Target, autophagy-related protein 101 from Dacrymycetaceae: MEPNSPITVNLDLVVERPAGKDALRALLHLILFHRLFGCIKPRTTEIFDLTLPAVDEPEIDNLVNIKIDSFWRTLESSANSRAEMVIIFSEKRTKKSWFSSNEEEIPWEKWVIDAQLATRTEPSQRNSPSNSTTRLYLQRCMQRVLEHVDEKRDAVPPIQTQTLSPFPMSITVNRVPSADPRSQPAGVRGYGR

Starting minibinder, 86 residues: MKLLKAKFIKIKITDEEKEELLELRKKGKDPSEEFLKILKKYQPEIYEKLKNYKKYISNSNPYFDEDGNLKILYTVPKEDLKKIEE

Backbone model:
Amino acid sequence: MEPNSPITVNLDLVVERPAGKDALRALLHLILFHRLFGCIKPRTTEIFDLTLPAVDEPEIDNLVNIKIDSFWRTLESSANSRAEMVIIFSEKRTKKSWFSSNEEEIPWEKWVIDAQLATRTEPSQRNSPSNSTTRLYLQRCMQRVLEHVDEKRDAVPPIQTQTLSPFPMSITVNRVPSADPRSQPAGVRGYGR
Amino acid sequence: MKLLKAKFIKIKITDEEKEELLELRKKGKDPSEEFLKILKKYQPEIYEKLKNYKKYISNSNPYFDEDGNLKILYTVPKEDLKKIEE
Repeated sequence: MEPNSPITVNLDLVVERPAGKDALRALLHLILFHRLFGCIKPRTTEIFDLTLPAVDEPEIDNLVNIKIDSFWRTLESSANSRAEMVIIFSEKRTKKSWFSSNEEEIPWEKWVIDAQLATRTEPSQRNSPSNSTTRLYLQRCMQRVLEHVDEKRDAVPPIQTQTLSPFPMSITVNRVPSADPRSQPAGVRGYGR
Repeated sequence: MKLLKAKFIKIKITDEEKEELLELRKKGKDPSEEFLKILKKYQPEIYEKLKNYKKYISNSNPYFDEDGNLKILYTVPKEDLKKIEE
């Protein structure tokens, strides 16, 4: 029996102050809105000129705020101004043996948010000084989310509980190694010469 | 078609319709088709605007507010929102 790798969705964005943290929060809320599947209270959230679905549950708001705070701090403190957030949804699967049953958690979908904090090297203050790049990337990511959840409706496992999050979920924030190919660990180079 | 807007529609439905939506939830089925049926019955003008945009009707579980109204959340390009509202 071969295990299947979970479907992976990669979201790349460049964010700016002051709204970059709020943009990441909105993106995480959008993902959770489409993947929690419990009896969640919906709401809208506004950022820039976008209005998007979000989750109106105190427990979820607290989780999002904690993870986004961690994501933002990691992004700000990293030498390369990059960080990633990994969200994994799993299903519980029961394996019966002839005298017992076991539960496993099998990942079925993985989201990777790879964020970079823009430097203030822009040549002009006449650009809207905050957020035109952030808005562009956020809109692209949100379109990617919506396209994915629509295309993969059949990949969602059966819902077996009525909790807010019927699929076990993990959210992890990681540092990202340097992008310089010559300074990266050997396993990051894509081709040998 | 890159600017996205989400908007609520509130609909008072019968207890029987509510039970049907909750049963879909127990079976883990996507409620989008049932949301479209409810729109067709109660808000036919909005239904005509949305029937070809099924993927923009959010696949959230049915939610009922304090007054018992079903709330449907849809996300569409801003350009299409004007057509839906007018």

All structures and binding changes here are computed by a model, not measured.

Candidate 1. With Y to N at position 63 and K to L at position 71, predicted binding is essentially unaffected. On binder strand 2, Y63 lies against target K41 and P42, whereas the smaller N63 keeps only P42. L71, on strand 3, adds its own contact with that proline, and binder E66 pairs with target K41. Gains and losses may cancel, and the parent sequence stays.

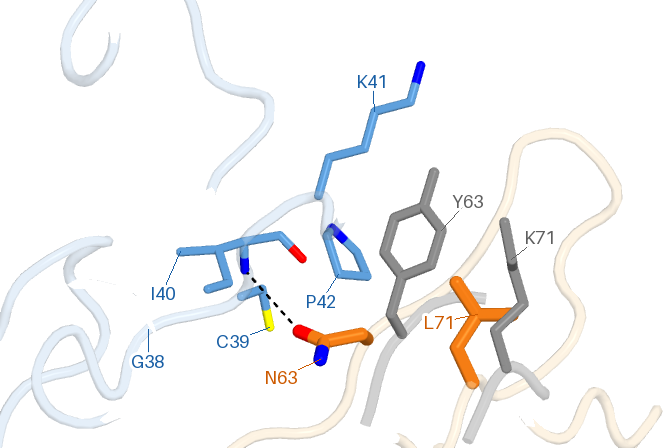
Y to N at position 63 and K to L at position 71, with old side chains gray, new ones orange and target G38 through P42 blue. Dashes in these pictures mark polar contacts in a single prediction; the text goes by what most predictions agree on, which may be fewer bonds.

Candidate 2. Carrying E to K at position 34 and N to G at position 59, the binder is predicted to perform like the parent sequence. Position 34, in helix 2, makes no lasting target contact either way. Loop residue N59 only grazes target H34, F37 and R153, so glycine probably removes little. Neither mutation is kept.

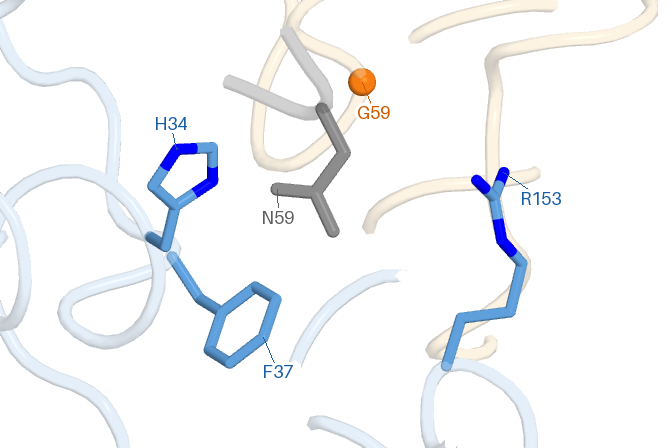
N to G at position 59, with target H34, F37 and R153.

Candidate 3. The variant with L to V at position 4, K to R at position 55 and L to Y at position 73 is expected to bind worse and is dropped. In the parent sequence, L4 rests on target M142, K55 on D150, and L73 on F33 and P53. The variant cannot be placed reliably, so a poorer hydrophobic fit is only a guess.

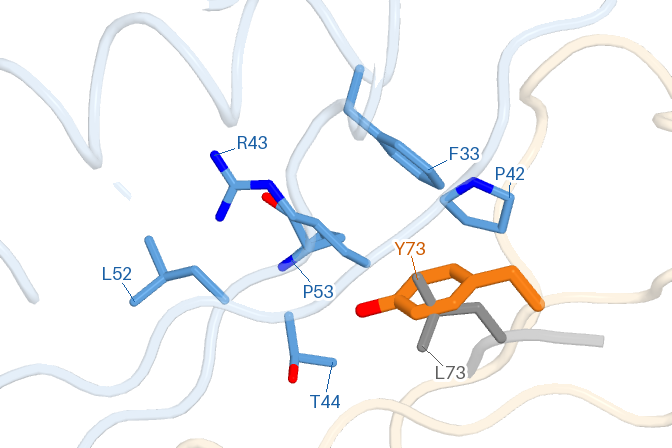
L to Y at position 73, with target F33, P42 and P53.

Candidate 4. Introducing S to P at position 60 and Y to N at position 63 lowers predicted affinity. Beforehand, binder loop residue S60 meets target F33, and Y63 covers target K41 and P42. The new binding arrangement is too uncertain to explain the loss, and the parent sequence stands.

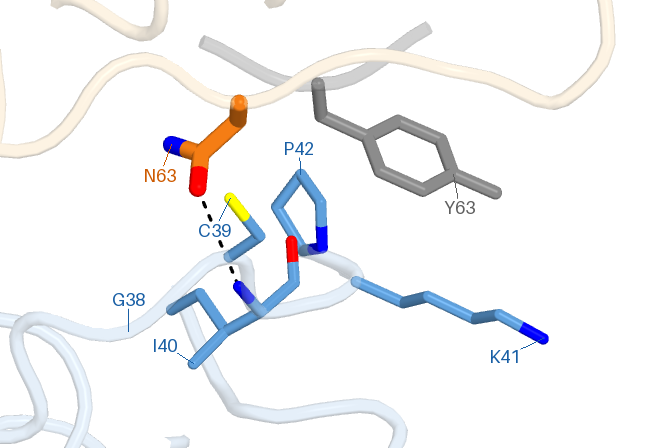
Y to N at position 63, with target I40, K41 and P42.

Candidate 5. The complex bearing L to I at position 3 is modelled as about as tight as before. In the binder's N-terminal loop, L3 sits against target D49 and L50, while I3 only brushes L50 and Q139. New contacts from binder F8 to target F33 and binder T75 to target L146 may compensate. The parent sequence is unchanged.

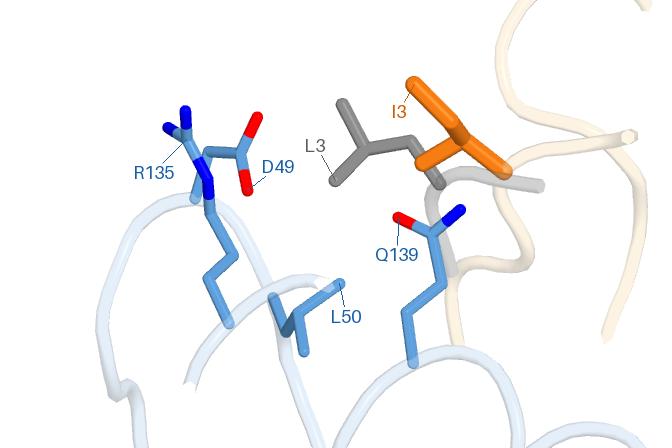
L to I at position 3, with target D49, L50 and Q139.

Candidate 6. Together, L to I at position 3 and S to P at position 60 make the binder stickier in the prediction. I3 contacts target D49, and P60 reaches target H34 as well as F33. Since I3 alone is neutral, proline seems to help here, perhaps by stiffening the loop against these aromatic rings. Its loss alongside N63 in candidate 4 suggests that the benefit depends on context. Both mutations enter the parent sequence.

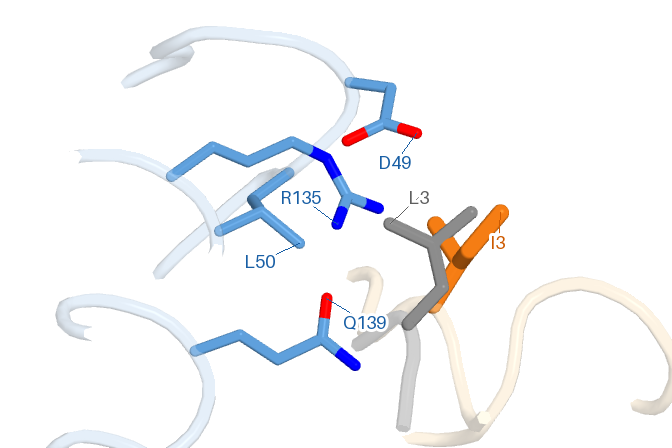
L to I at position 3, with target D49, L50, R135 and Q139.

Candidate 7. With S to L at position 32, predicted binding is better. In binder helix 2, serine's hydrogen bond to target R153 gives way to leucine packing against the same residue. Arginine has a long aliphatic stem, and covering it may be worth more than a hydrogen bond that competes with water. L32 is carried forward.

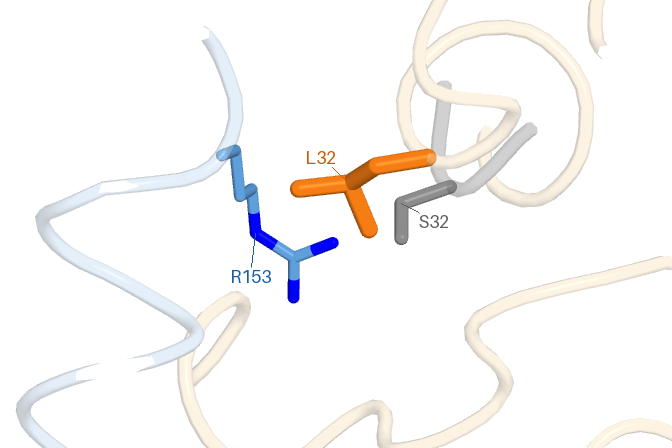
S to L at position 32, with target R153.

Candidate 8. Given K to D at position 2, I to Y at position 3 and K to L at position 27, the binder is predicted to underperform the parent sequence. D2 retains the backbone hydrogen bond to target Q139, Y3 hydrogen-bonds to target D49 and also reaches L50, and position 27 in helix 1 stays off the interface. These contacts do not explain the decline. All three mutations are discarded.

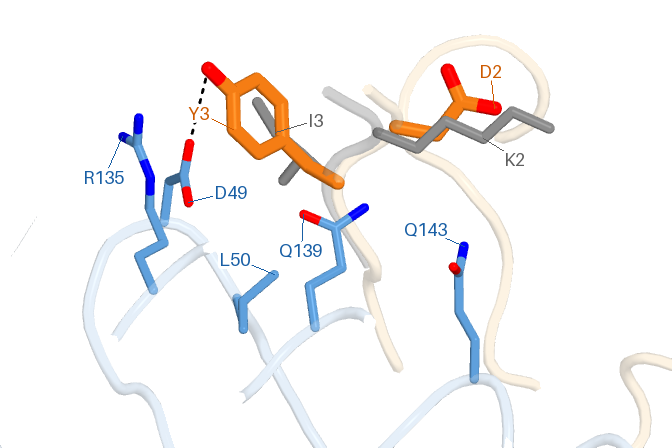
K to D at position 2 and I to Y at position 3, with target D49, L50 and Q139.

Candidate 9. The variant with I to V at position 11 and D to E at position 67 is expected to bind more weakly and is set aside. Neither the strand 1 site nor the loop site consistently touches the target, before or after, so any effect is presumably indirect.

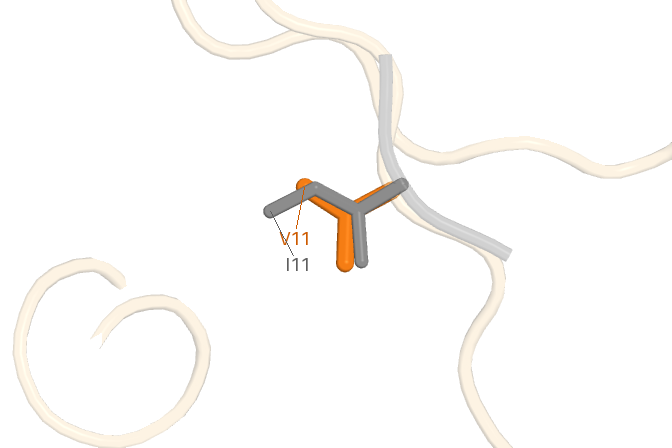
I to V at position 11, with no target residue close enough to draw.

Candidate 10. Introducing I to L at position 3, L to V at position 32 and S to G at position 58 sharply reduces predicted affinity. L3 still meets target D49, but the shorter V32 hardly reaches target R153, and G58 loses a backbone hydrogen bond to target H34. The binder also shifts. Thinner packing and a floppier loop could both contribute, and none of the mutations is retained.

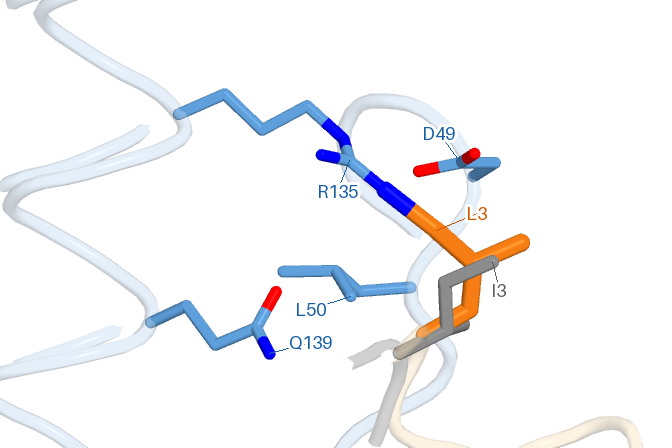
I to L at position 3, with target D49, L50, R135 and Q139.

Candidate 11. The complex bearing S to L at position 58 and P to S at position 60 is modelled as looser. L58 trades the backbone hydrogen bond to target H34 for packing against H34 and L146. Binder P60 spans target F33, H34 and F37, whereas S60 keeps only F37. This fits a useful role for proline without isolating it. The parent sequence stays.

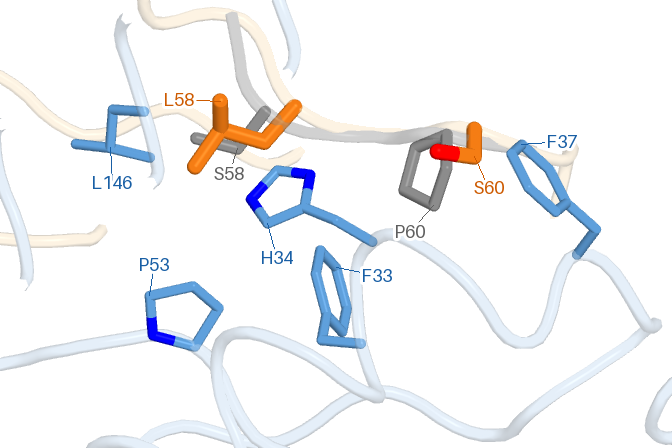
S to L at position 58 and P to S at position 60, with target F33, H34, F37 and L146.

Candidate 12. Changing Y to V at position 74 leaves the binder less sticky in the prediction. Neither residue holds a target contact, so the interface offers no clear explanation. Tyrosine may support binder strand 3, which presents L73 to the target. Y74 remains.

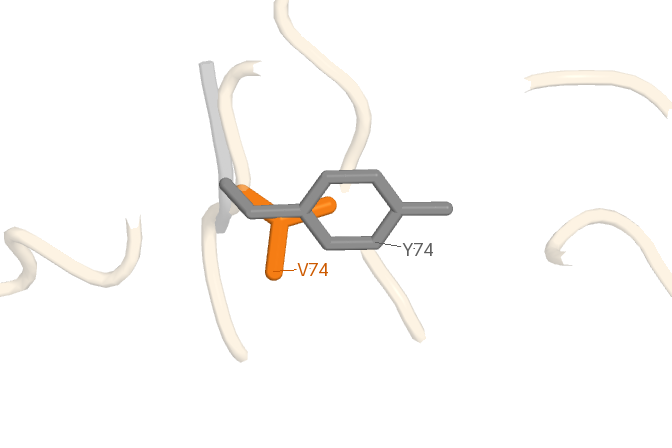
Y to V at position 74, with no target residue near enough to show.

Candidate 13. With Y to H at position 56, Y to N at position 63 and K to L at position 71, predicted binding is far better. Binder loop position 56 stays out of contact, N63 keeps only target I40, and L71 settles against target I40 and P42, a nonpolar patch that should suit leucine. The binder repositions, bringing its F8 onto target F33 and moving its K2 backbone hydrogen bond from target Q139 to R135. The same mutations at 63 and 71 are neutral in candidate 1, so the gain may depend on H56 or on the mutations adopted since. All three join the parent sequence.

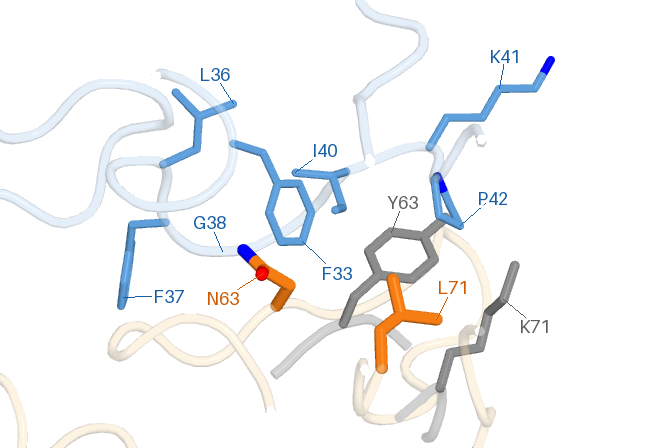
Y to N at position 63 and K to L at position 71, with target F33, I40, K41 and P42.

Candidate 14. Carrying N to D at position 61, the binder is predicted to fall far short of the parent sequence. Both loop residues lie against target F37, but the hydrogen bonding moves from the target's L36 backbone to that of G38 and C39. Binder L22 also loses target F37, and binder R25 its bond to target P157. Asparagine's side chain can donate a hydrogen bond and charged aspartate's cannot, which may force this rearrangement. N61 stays.

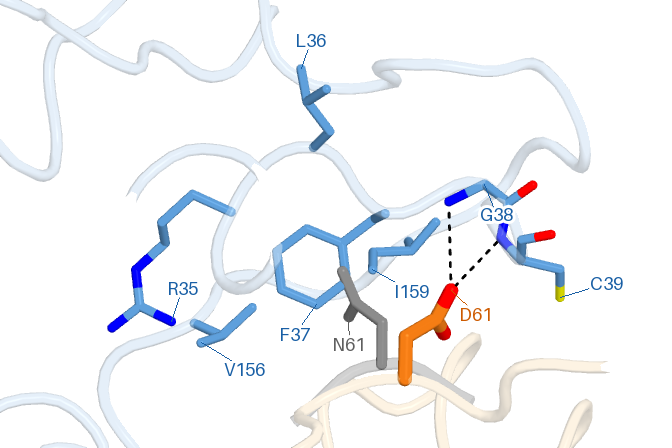
N to D at position 61, with target L36, F37, G38 and C39.

Candidate 15. The variant with L to F at position 4, P to Q at position 60 and F to L at position 64 is expected to bind far worse. F4 touches target M142 and Q143 but loses backbone pairing with T51, and L64 loses backbone pairing with target G38 and I40. Q60 gains contacts with target V149 and R153. Loosening binder strands 1 and 2 from the target plausibly outweighs that gain, though no single mutation can be blamed. None is kept.

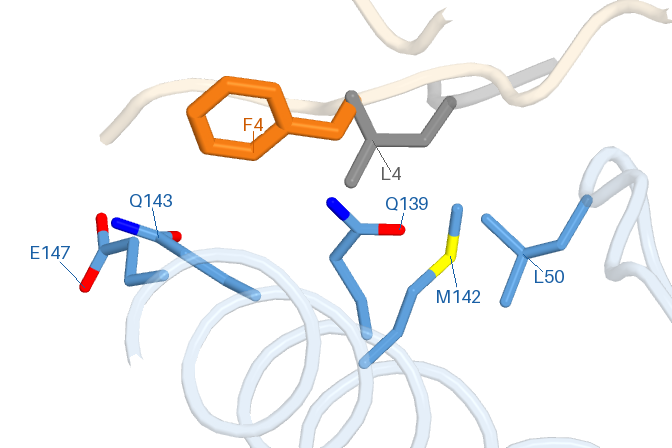
L to F at position 4, with target L50, M142 and Q143.

The best design overall is candidate 13, which carries I3, L32, H56, P60, N63 and L71. It is predicted to bind far better than the start, with a confidently modelled interface.

Final sequence: MKILKAKFIKIKITDEEKEELLELRKKGKDPLEEFLKILKKYQPEIYEKLKNYKKHISNPNPNFDEDGNLLILYTVPKEDLKKIEE

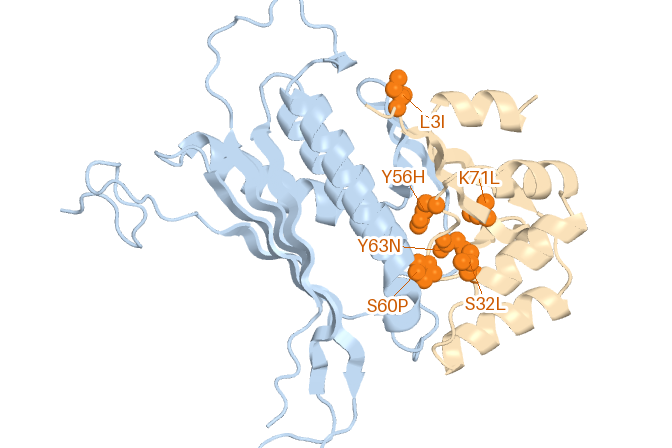
The final complex, with the target pale blue, the binder pale orange and side chains that differ from the start as orange spheres.

The predictions favor a binder that pairs backbone to backbone at two sites: binder L4 and A6 with target T51, and binder P62 and F64 with the target's G38 to I40 loop. Around these they favor nonpolar side chains, with L4 on target M142, F8 and L73 on target F33 and P53, and L71 on target I40 and P42. Target R153 suits a leucine at binder position 32 beside a salt bridge from binder D30, and the backbone at target L36 suits a neutral amide at binder position 61. Proline at 60 appears useful in some contexts, although it only skims the target in the final complex.

The clearest things to avoid in the binder are aspartate at 61 and valine at 74, even though the latter lies off the interface. Combinations that break the backbone pairing or reduce packing on target R153 are also disfavored, and added contacts alone do not ensure tighter predicted binding.